# Mutating a minibinder against the flagellar chaperone FliS

The target is the flagellar secretion chaperone FliS from Thermotogota.

Target sequence: MYNKPNSNPYFENSVNTASPAKLIELLYQNSIERLNKSIKSIENNNLQEANKQIIRVEDIIMELNISLNLEKGGEVAKNLRSLYNFMYAKLLEANTKKDIGILNEVKELLEDLLETWKEVRKKEVKTSRELNAKTLDPKFDLQY

Starting binder sequence: MSEEEIYEILAEAVRELEPDIRRFGIEEPAERFVRTLARDARKIASRQNYDDEQTRKLALIFANYAKAFLSALIEILKEQ

Predicted starting complex, target first:
């Protein structure tokens, strides 16, 4: 039976030894949580707190860009920079206008990304058990 | 610009990843992801009253993002 309290020693060990994929998952979750806080702050007319949370989301999105931009340069770096600029521009617009609608648009996108990230991780676990072993050579597949 | 037209732009952008998507058995989540992003782009374009040129620019941004995101997932799968 899984126990979910954040201060649980079992949970702490899981975070400290998390794979790169799990760390990215946690960054997505943290960004979504902060967007929720910013929306609530705007609803409560706490615009200083909303600004603070939105800036923290911008920082997390930059960290996600860095984490997703592995060894690849050129076209991949250009694509990630374009994405960063899009999300930064939307968050800047949302913060300037205190526009909850735009914040929700960014949040929904991040939620979709998190769901895909988690689904691929779950599929990978099942696939490695049910994989067509004749098609894959484990030694050959590990070149990256 | 329709959701399906946006989807086609995104699908084209990730087509070069199909061999790796197939290799790691993630065709269904990858397809669902691309379709979800196309829907998200259509919703944003509608909510913001984007014209066709603005919607196309948004679709291209999402296409680049989809390619980078799926490439990163594939790289992590390769490390295992």
């Amino acid at each position: 039976m899984y126990n979910k309290p954040n201060s649980n020693p079992y949970f702490e060990n899981s975070v400290n030894t998390a794979s790169p994929a799990k760390l990215i998952e946690l960054l997505y979750q943290n960004s979504i949580e902060r967007l929720n806080k910013s929306i609530k702050s705007i609803e409560n007319n706490n615009l200083q707190e909303a600004n603070k949370q939105i800036i923290r989301v911008e920082d997390i999105i930059m960290e996600l860009n860095i984490s997703l931009n592995l060894e690849k340069g050129g076209e991949v770096a250009k694509n990630l920079r374009s994405l960063y600029n899009f999300m930064y521009a939307k968050l800047l617009e949302a913060n300037t206008k205190k526009d909850i609608g735009i914040l929700n648009e960014v949040k929904e996108l991040l939620e979709d990304l998190l769901e895909t990230w988690k689904e691929v991780r779950k599929k990978e676990v099942k696939t490695s058990r049910e994989l067509n072993a004749k098609t894959l050579d484990p030694k050959f597949d590990l070149q990256y | 610009m329709s959701e399906e037209e946006i989807y086609e732009i995104l699908a084209e952008a990730v087509r070069e990843l199909e061999p790796d998507i197939r290799r790691f058995g993630i065709e269904e989540p990858a397809e669902r992801f691309v379709r979800t992003l196309a829907r998200d782009a259509r919703k944003i374009a509608s909510r913001q009253n984007y014209d066709d040129e603005q919607t196309r620019k948004l679709a291209l941004i999402f296409a680049n993002y989809a390619k980078a995101f799926l490439s990163a997932l594939i790289e992590i799968l390769k490390e295992q």

All structures and binding effects described here come from computed predictions, not from measurements.

## 1. F69M

The parent, meaning the best design so far, is initially the starting binder. Its Phe69, on helix 3, rests against target Tyr28, Leu113, Thr116 and Trp117. Is the F69M variant predicted to bind more strongly?

Result: No, predicted binding is weaker, and the parent stays. No reliable pose emerges, but flexible methionine may fill this largely hydrophobic patch less well than a ring.

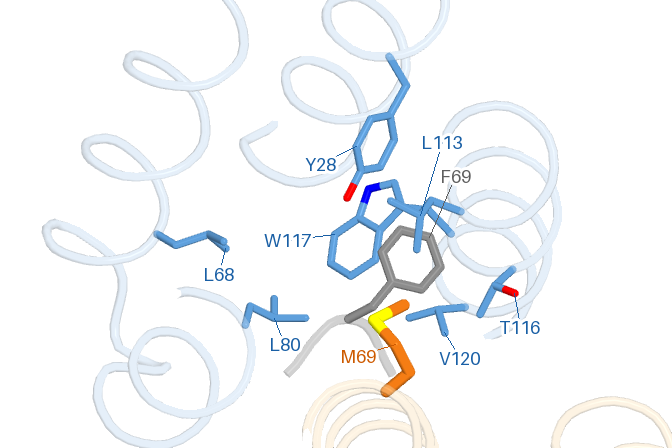
F69M near target Tyr28, Leu113 and Trp117, with the old side chain gray, the new one orange and target residues blue. Each close-up shows one of several predicted models, with close polar atoms joined by dashes; the description keeps to bonds found in a majority of the models.

## 2. P29A

Binder Pro29, on helix 2, lies against target Glu119, Val120 and Lys123. Would you expect P29A to loosen the binder's hold?

Result: Yes, the modelled hold loosens, so proline stays. The variant cannot be placed with confidence. Proline's ring may supply both packing surface and backbone rigidity that alanine lacks.

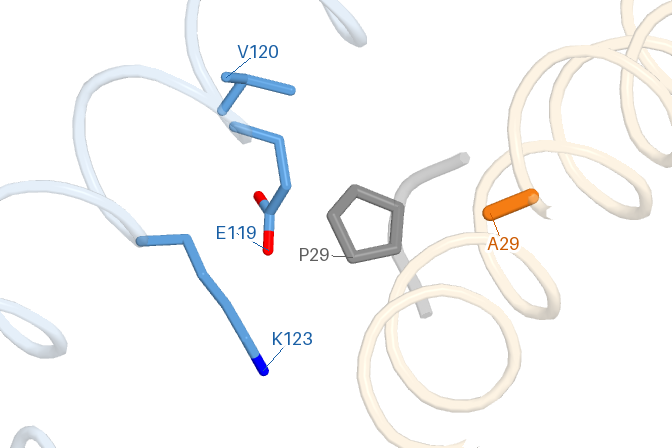
P29A laid onto the parent's pose, beside target Glu119, Val120 and Lys123.

## 3. R23N/G25Q

Binder Arg23, on helix 1, has no consistent target contact, while loop residue Gly25 grazes target Lys123 and Thr127. Is R23N/G25Q expected to be affinity-enhancing, affinity-reducing or affinity-neutral?

Result: Affinity-reducing in the prediction, and neither mutation is kept. The pose is uncertain. The loop may need glycine's backbone freedom, but the two effects cannot be separated.

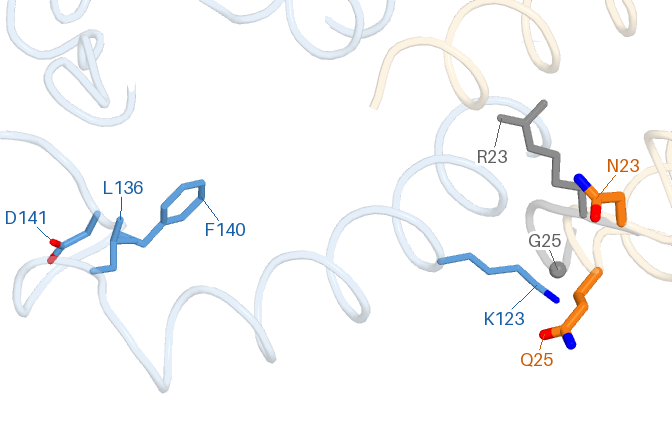
R23N/G25Q, with target Lys123, Leu136, Phe140 and Asp141.

## 4. F69V

Binder Phe69 reaches from helix 3 to target Tyr28, Leu113, Thr116 and Trp117. How would F69V change engagement with the target?

Result: It weakens predicted engagement and is dropped. No dependable pose is available, but valine is shorter and less suited to helices. Like methionine, it also lacks the broad aromatic face this patch seems to prefer.

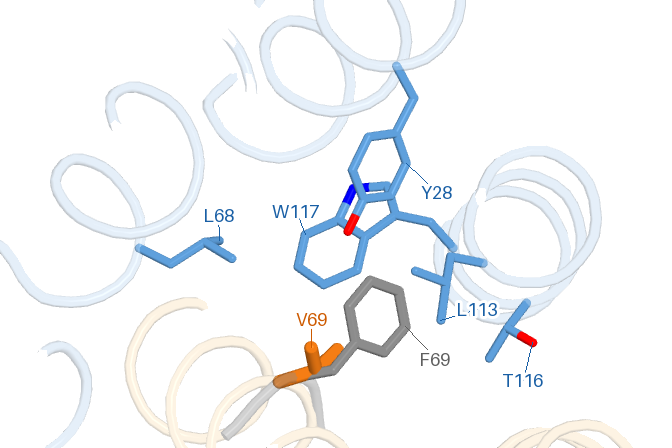
F69V among target Tyr28, Leu113, Thr116 and Trp117.

## 5. R47E

Binder Arg47, on helix 2, leans on target Glu105 and forms a salt bridge with it. Is R47E likely to improve or spoil binding?

Result: It is predicted to spoil it, so arginine stays. The new contacts are unresolved, but reversing the charge plausibly turns attraction to target Glu105 into repulsion.

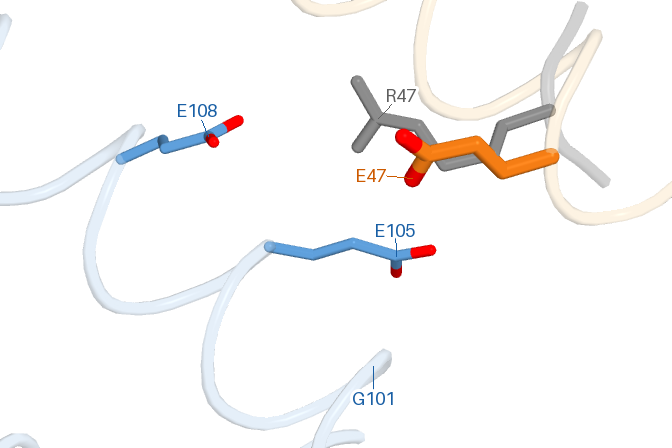
R47E near target Gly101, Glu105 and Glu108.

## 6. T36N/Q48D

On binder helix 2, Thr36 contacts target Asp112, and Gln48 skims target Lys90, Glu93, Ile102 and Glu105. Does T36N/Q48D retain, exceed or fall short of the parent's predicted binding?

Result: It exceeds it in the model and becomes the parent. Binder Asn36 keeps the contact with target Asp112, which binder Phe33 now also touches. Binder Asp48 forms a salt bridge with target Lys90, despite sitting near the target's like-charged Glu105. That bridge may help, though neither mutation is tested alone.

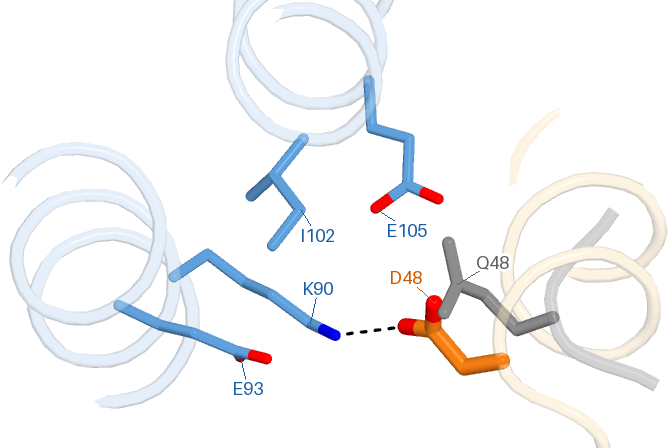
Q48D with target Lys90, Glu93, Ile102 and Glu105.

## 7. F33P/D40E

On binder helix 2, Phe33 covers target Asp112, Leu113 and Thr116. Binder Asp40 touches target Leu109, close to the target's acidic Glu108 and Asp112. Is F33P/D40E predicted to bind more strongly?

Result: No, it is predicted to bind far more weakly and is discarded. No trustworthy pose emerges. Proline could disrupt the helix, and glutamate keeps a negative charge beside an acidic surface, but their separate effects are unknown.

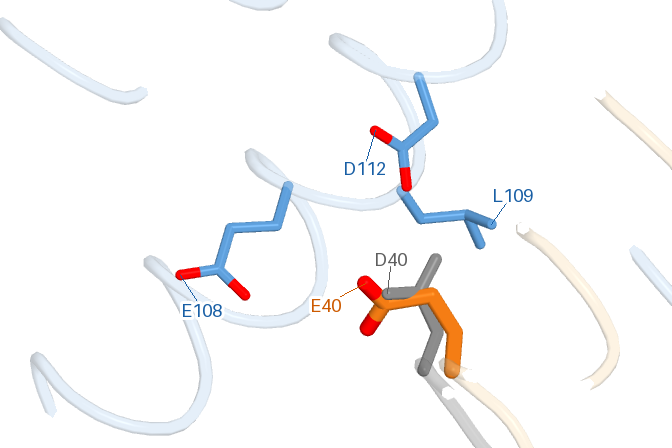
D40E beside target Glu108, Leu109 and Asp112.

## 8. A72I

In the parent, Ala72 on helix 3 only brushes the target's Lys72. Would you expect A72I to loosen the binder's hold?

Result: No, the computed hold tightens greatly, and this variant becomes the parent. Binder Ile72 nestles against target Leu68, Val76, Leu80 and Trp117, probably filling hydrophobic space that alanine leaves empty. Elsewhere, binder Pro29 gains contact with target Val120, and binder Tyr65 gains hydrogen bonds to target Tyr28 and Tyr84.

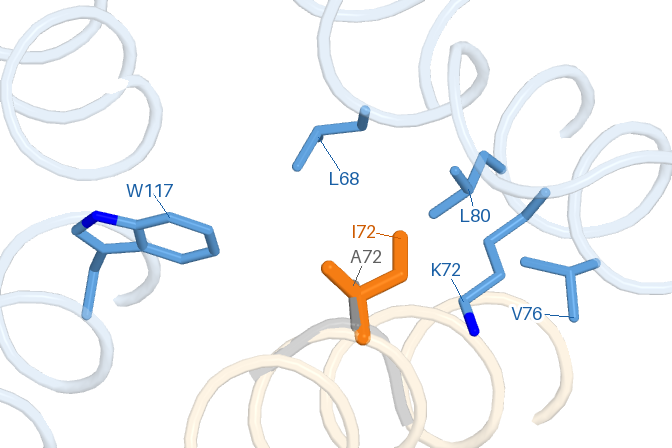
A72I among target Leu68, Lys72, Val76, Leu80 and Trp117.

## 9. F33L

Binder Phe33, on helix 2, now sits against target Leu113 and Thr116. How would you categorise F33L: affinity-enhancing, affinity-reducing or affinity-neutral?

Result: Roughly affinity-neutral in the prediction, so the parent stays. Binder Leu33 keeps target Thr116, while binder Leu37 picks up target Leu113, perhaps compensating for the missing ring.

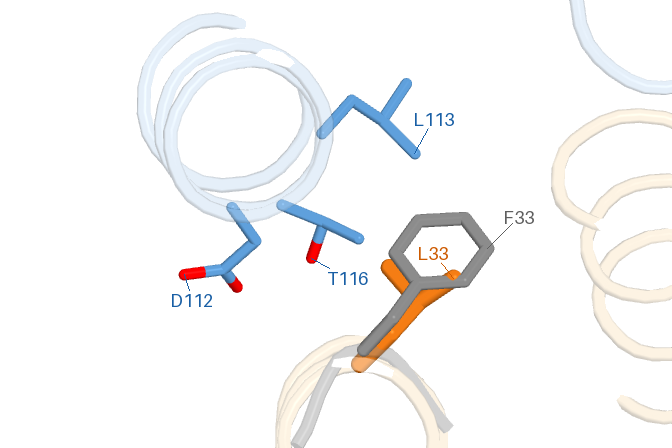
F33L with target Asp112, Leu113 and Thr116.

## 10. R47A/Y50F

Binder Arg47, on helix 2, forms salt bridges with target Asp99 and Glu105 and touches target Gly101. Binder Tyr50, in a loop, grazes target Phe86 and Lys90. How would R47A/Y50F change engagement?

Result: It greatly weakens modelled engagement and is rejected. Binder Ala47 hardly reaches target Glu105, and binder Phe50 makes no lasting contact. Among other shifts, binder Pro29 loses target Val120, and binder Tyr65 loses its hydrogen bond to target Tyr28. Losing arginine's salt bridges is a likely cause, consistent with R47E, though Y50F may contribute.

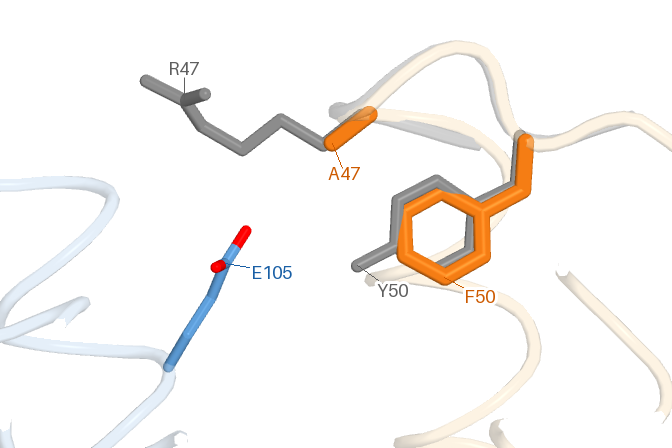
R47A/Y50F and target Glu105, with the parent laid onto the variant's pose.

## 11. R32K

Binder Arg32, on helix 2, forms a salt bridge with target Glu119. Would R32K tend to improve or spoil binding?

Result: It is predicted to do neither and is not kept. Binder Lys32 rests against target Glu115 and forms salt bridges with both it and target Glu119. Either positive side chain seems to suit these acidic neighbours.

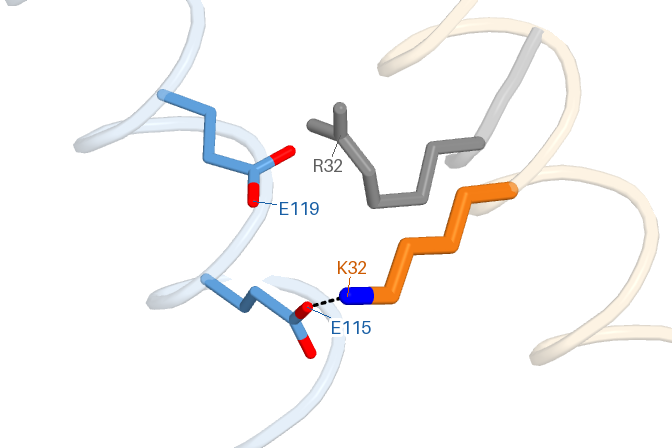
R32K near target Glu115 and Glu119.

## 12. R23K/R32K

Binder Arg23, on helix 1, has no stable target partner, while binder Arg32 pairs with target Glu119. Does R23K/R32K retain, exceed or fall short of the parent's binding?

Result: It roughly retains it in the model, and the parent stays. Binder Lys23 also finds no regular partner, and binder Lys32 forms a salt bridge with target Glu115. Both mutations preserve charge, which may explain the similar outcome.

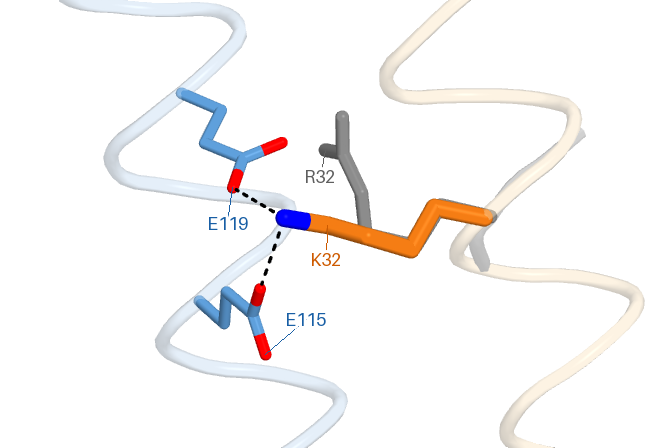
R32K in the double variant, with target Glu115 and Glu119.

## 13. Y65Q

Binder Tyr65, on helix 3, hydrogen-bonds to target Tyr28 and Tyr84 and lies against target Leu80, Leu83, Tyr84 and Leu113. Is Y65Q predicted to bind more strongly?

Result: No, predicted binding is far weaker, and the parent stays. Binder Gln65 keeps only target Leu83, which binder Ile61 stops touching, while binder Ala68 gains target Asn79. A polar amide may be costly in these hydrophobic surroundings when it finds no hydrogen-bond partner.

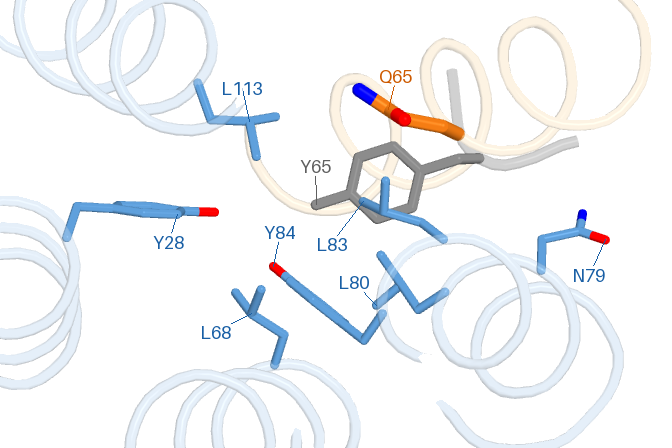
Y65Q among target Tyr28, Leu80, Leu83, Tyr84 and Leu113.

## 14. L58I

Binder Leu58, on helix 3, presses against target Phe86. Would you expect L58I to loosen the binder's hold?

Result: No, the predicted hold is about the same, and leucine stays. Binder Ile58 still meets target Phe86, suggesting that either hydrophobic shape serves.

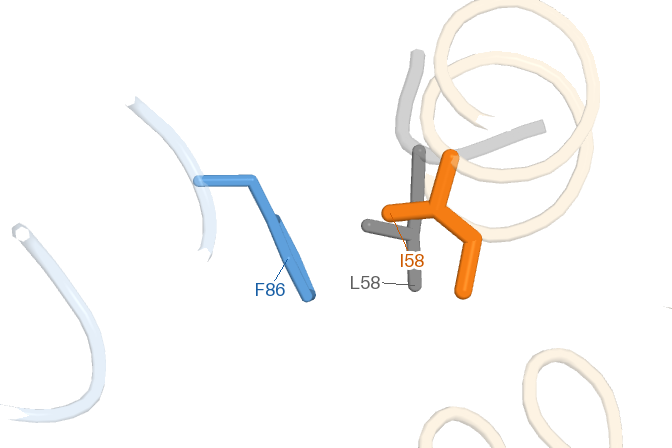
L58I beside target Phe86.

## 15. Y65G

Binder Tyr65 extends from helix 3 to target Leu80, Leu83 and Leu113, with hydrogen bonds to target Tyr28 and Tyr84. Is Y65G expected to be affinity-enhancing, affinity-reducing or affinity-neutral?

Result: Affinity-enhancing in the prediction, and it becomes the parent. Binder Gly65 makes only glancing contact with target Asn79, Leu80 and Leu83. Binder Arg32 gains a salt bridge with target Glu115, and binder Ala68 meets target Asn79. However, binder Ile61 loses target Ser82 and Leu83, and binder Ile72 loses target Leu80.

These contacts do not readily explain the gain. Perhaps removing the side chain lets the helix settle differently without burying a polar group, as glutamine might.

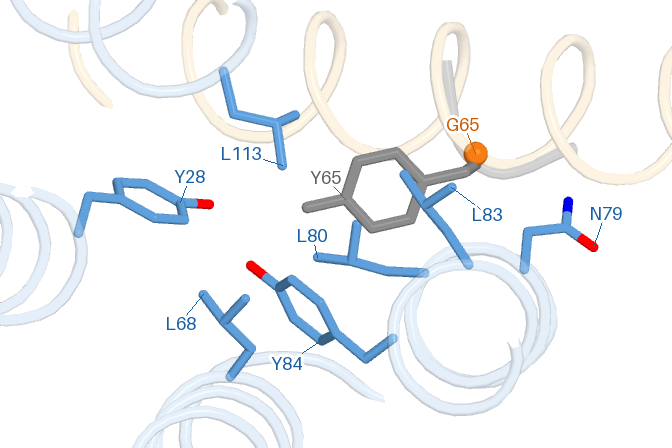
Y65G with target Tyr28, Asn79, Leu80, Leu83 and Tyr84.

## 16. R32E

Binder Arg32, on helix 2, now forms a salt bridge with target Glu115. How would R32E change engagement?

Result: It leaves predicted engagement essentially unchanged, so arginine stays. Binder Glu32 has no persistent target contact. Together with the lysine variants, this suggests that a salt bridge here adds little.

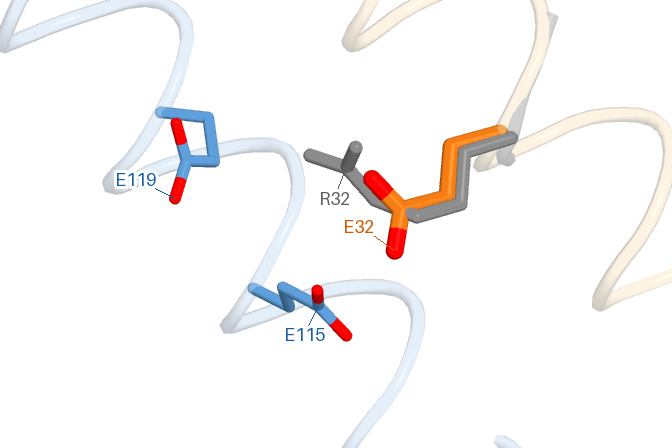
R32E near target Glu115 and Glu119.

## What the predictions favor against FliS

The best design carries T36N/Q48D/Y65G/A72I and is predicted to bind far better than the starting binder.

Final sequence: MSEEEIYEILAEAVRELEPDIRRFGIEEPAERFVRNLARDARKIASRDNYDDEQTRKLALIFANGAKAFLSILIEILKEQ

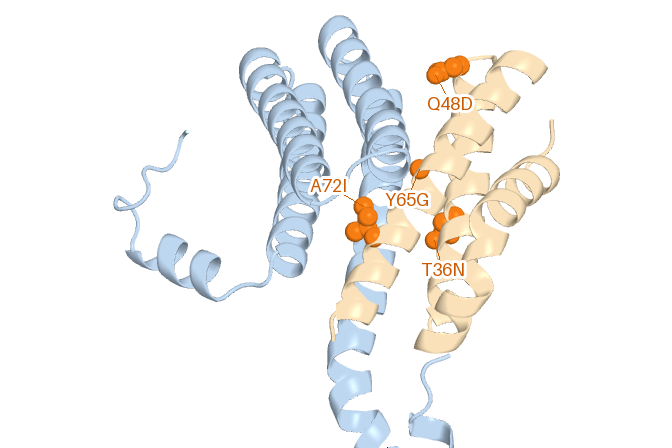
The final complex, with the target pale blue, the binder pale orange and the side chains that differ from the start as orange spheres.

On binder helix 3, the predictions favor well-placed hydrophobic bulk. Phenylalanine at 69, facing target Tyr28, Leu113 and Trp117, outperforms methionine and valine. Isoleucine at 72, reaching target Leu68, Val76 and Trp117, does far better than alanine. Bulk is not favored everywhere, however: at 65, glycine beats tyrosine despite making fewer contacts, while glutamine does far worse than tyrosine.

On binder helix 2, they favor proline at 29 against target Val120, and arginine at 47 opposite target Asp99 and Glu105. Binder Asn36 and Asp48 are favored as a pair. In the final model, the former hydrogen-bonds to target Asp112 and the latter forms a salt bridge with target Lys90.

Other binder positions are more forgiving: 32 accepts either charge, 33 accepts leucine and 58 accepts isoleucine. The predictions argue against losing the ring at 69, reversing the charge at 47, or placing alanine at 29 or glutamine at 65. Proline at 33, alanine at 47 and replacement of the loop glycine at 25 also look risky, although each is tested only alongside another mutation.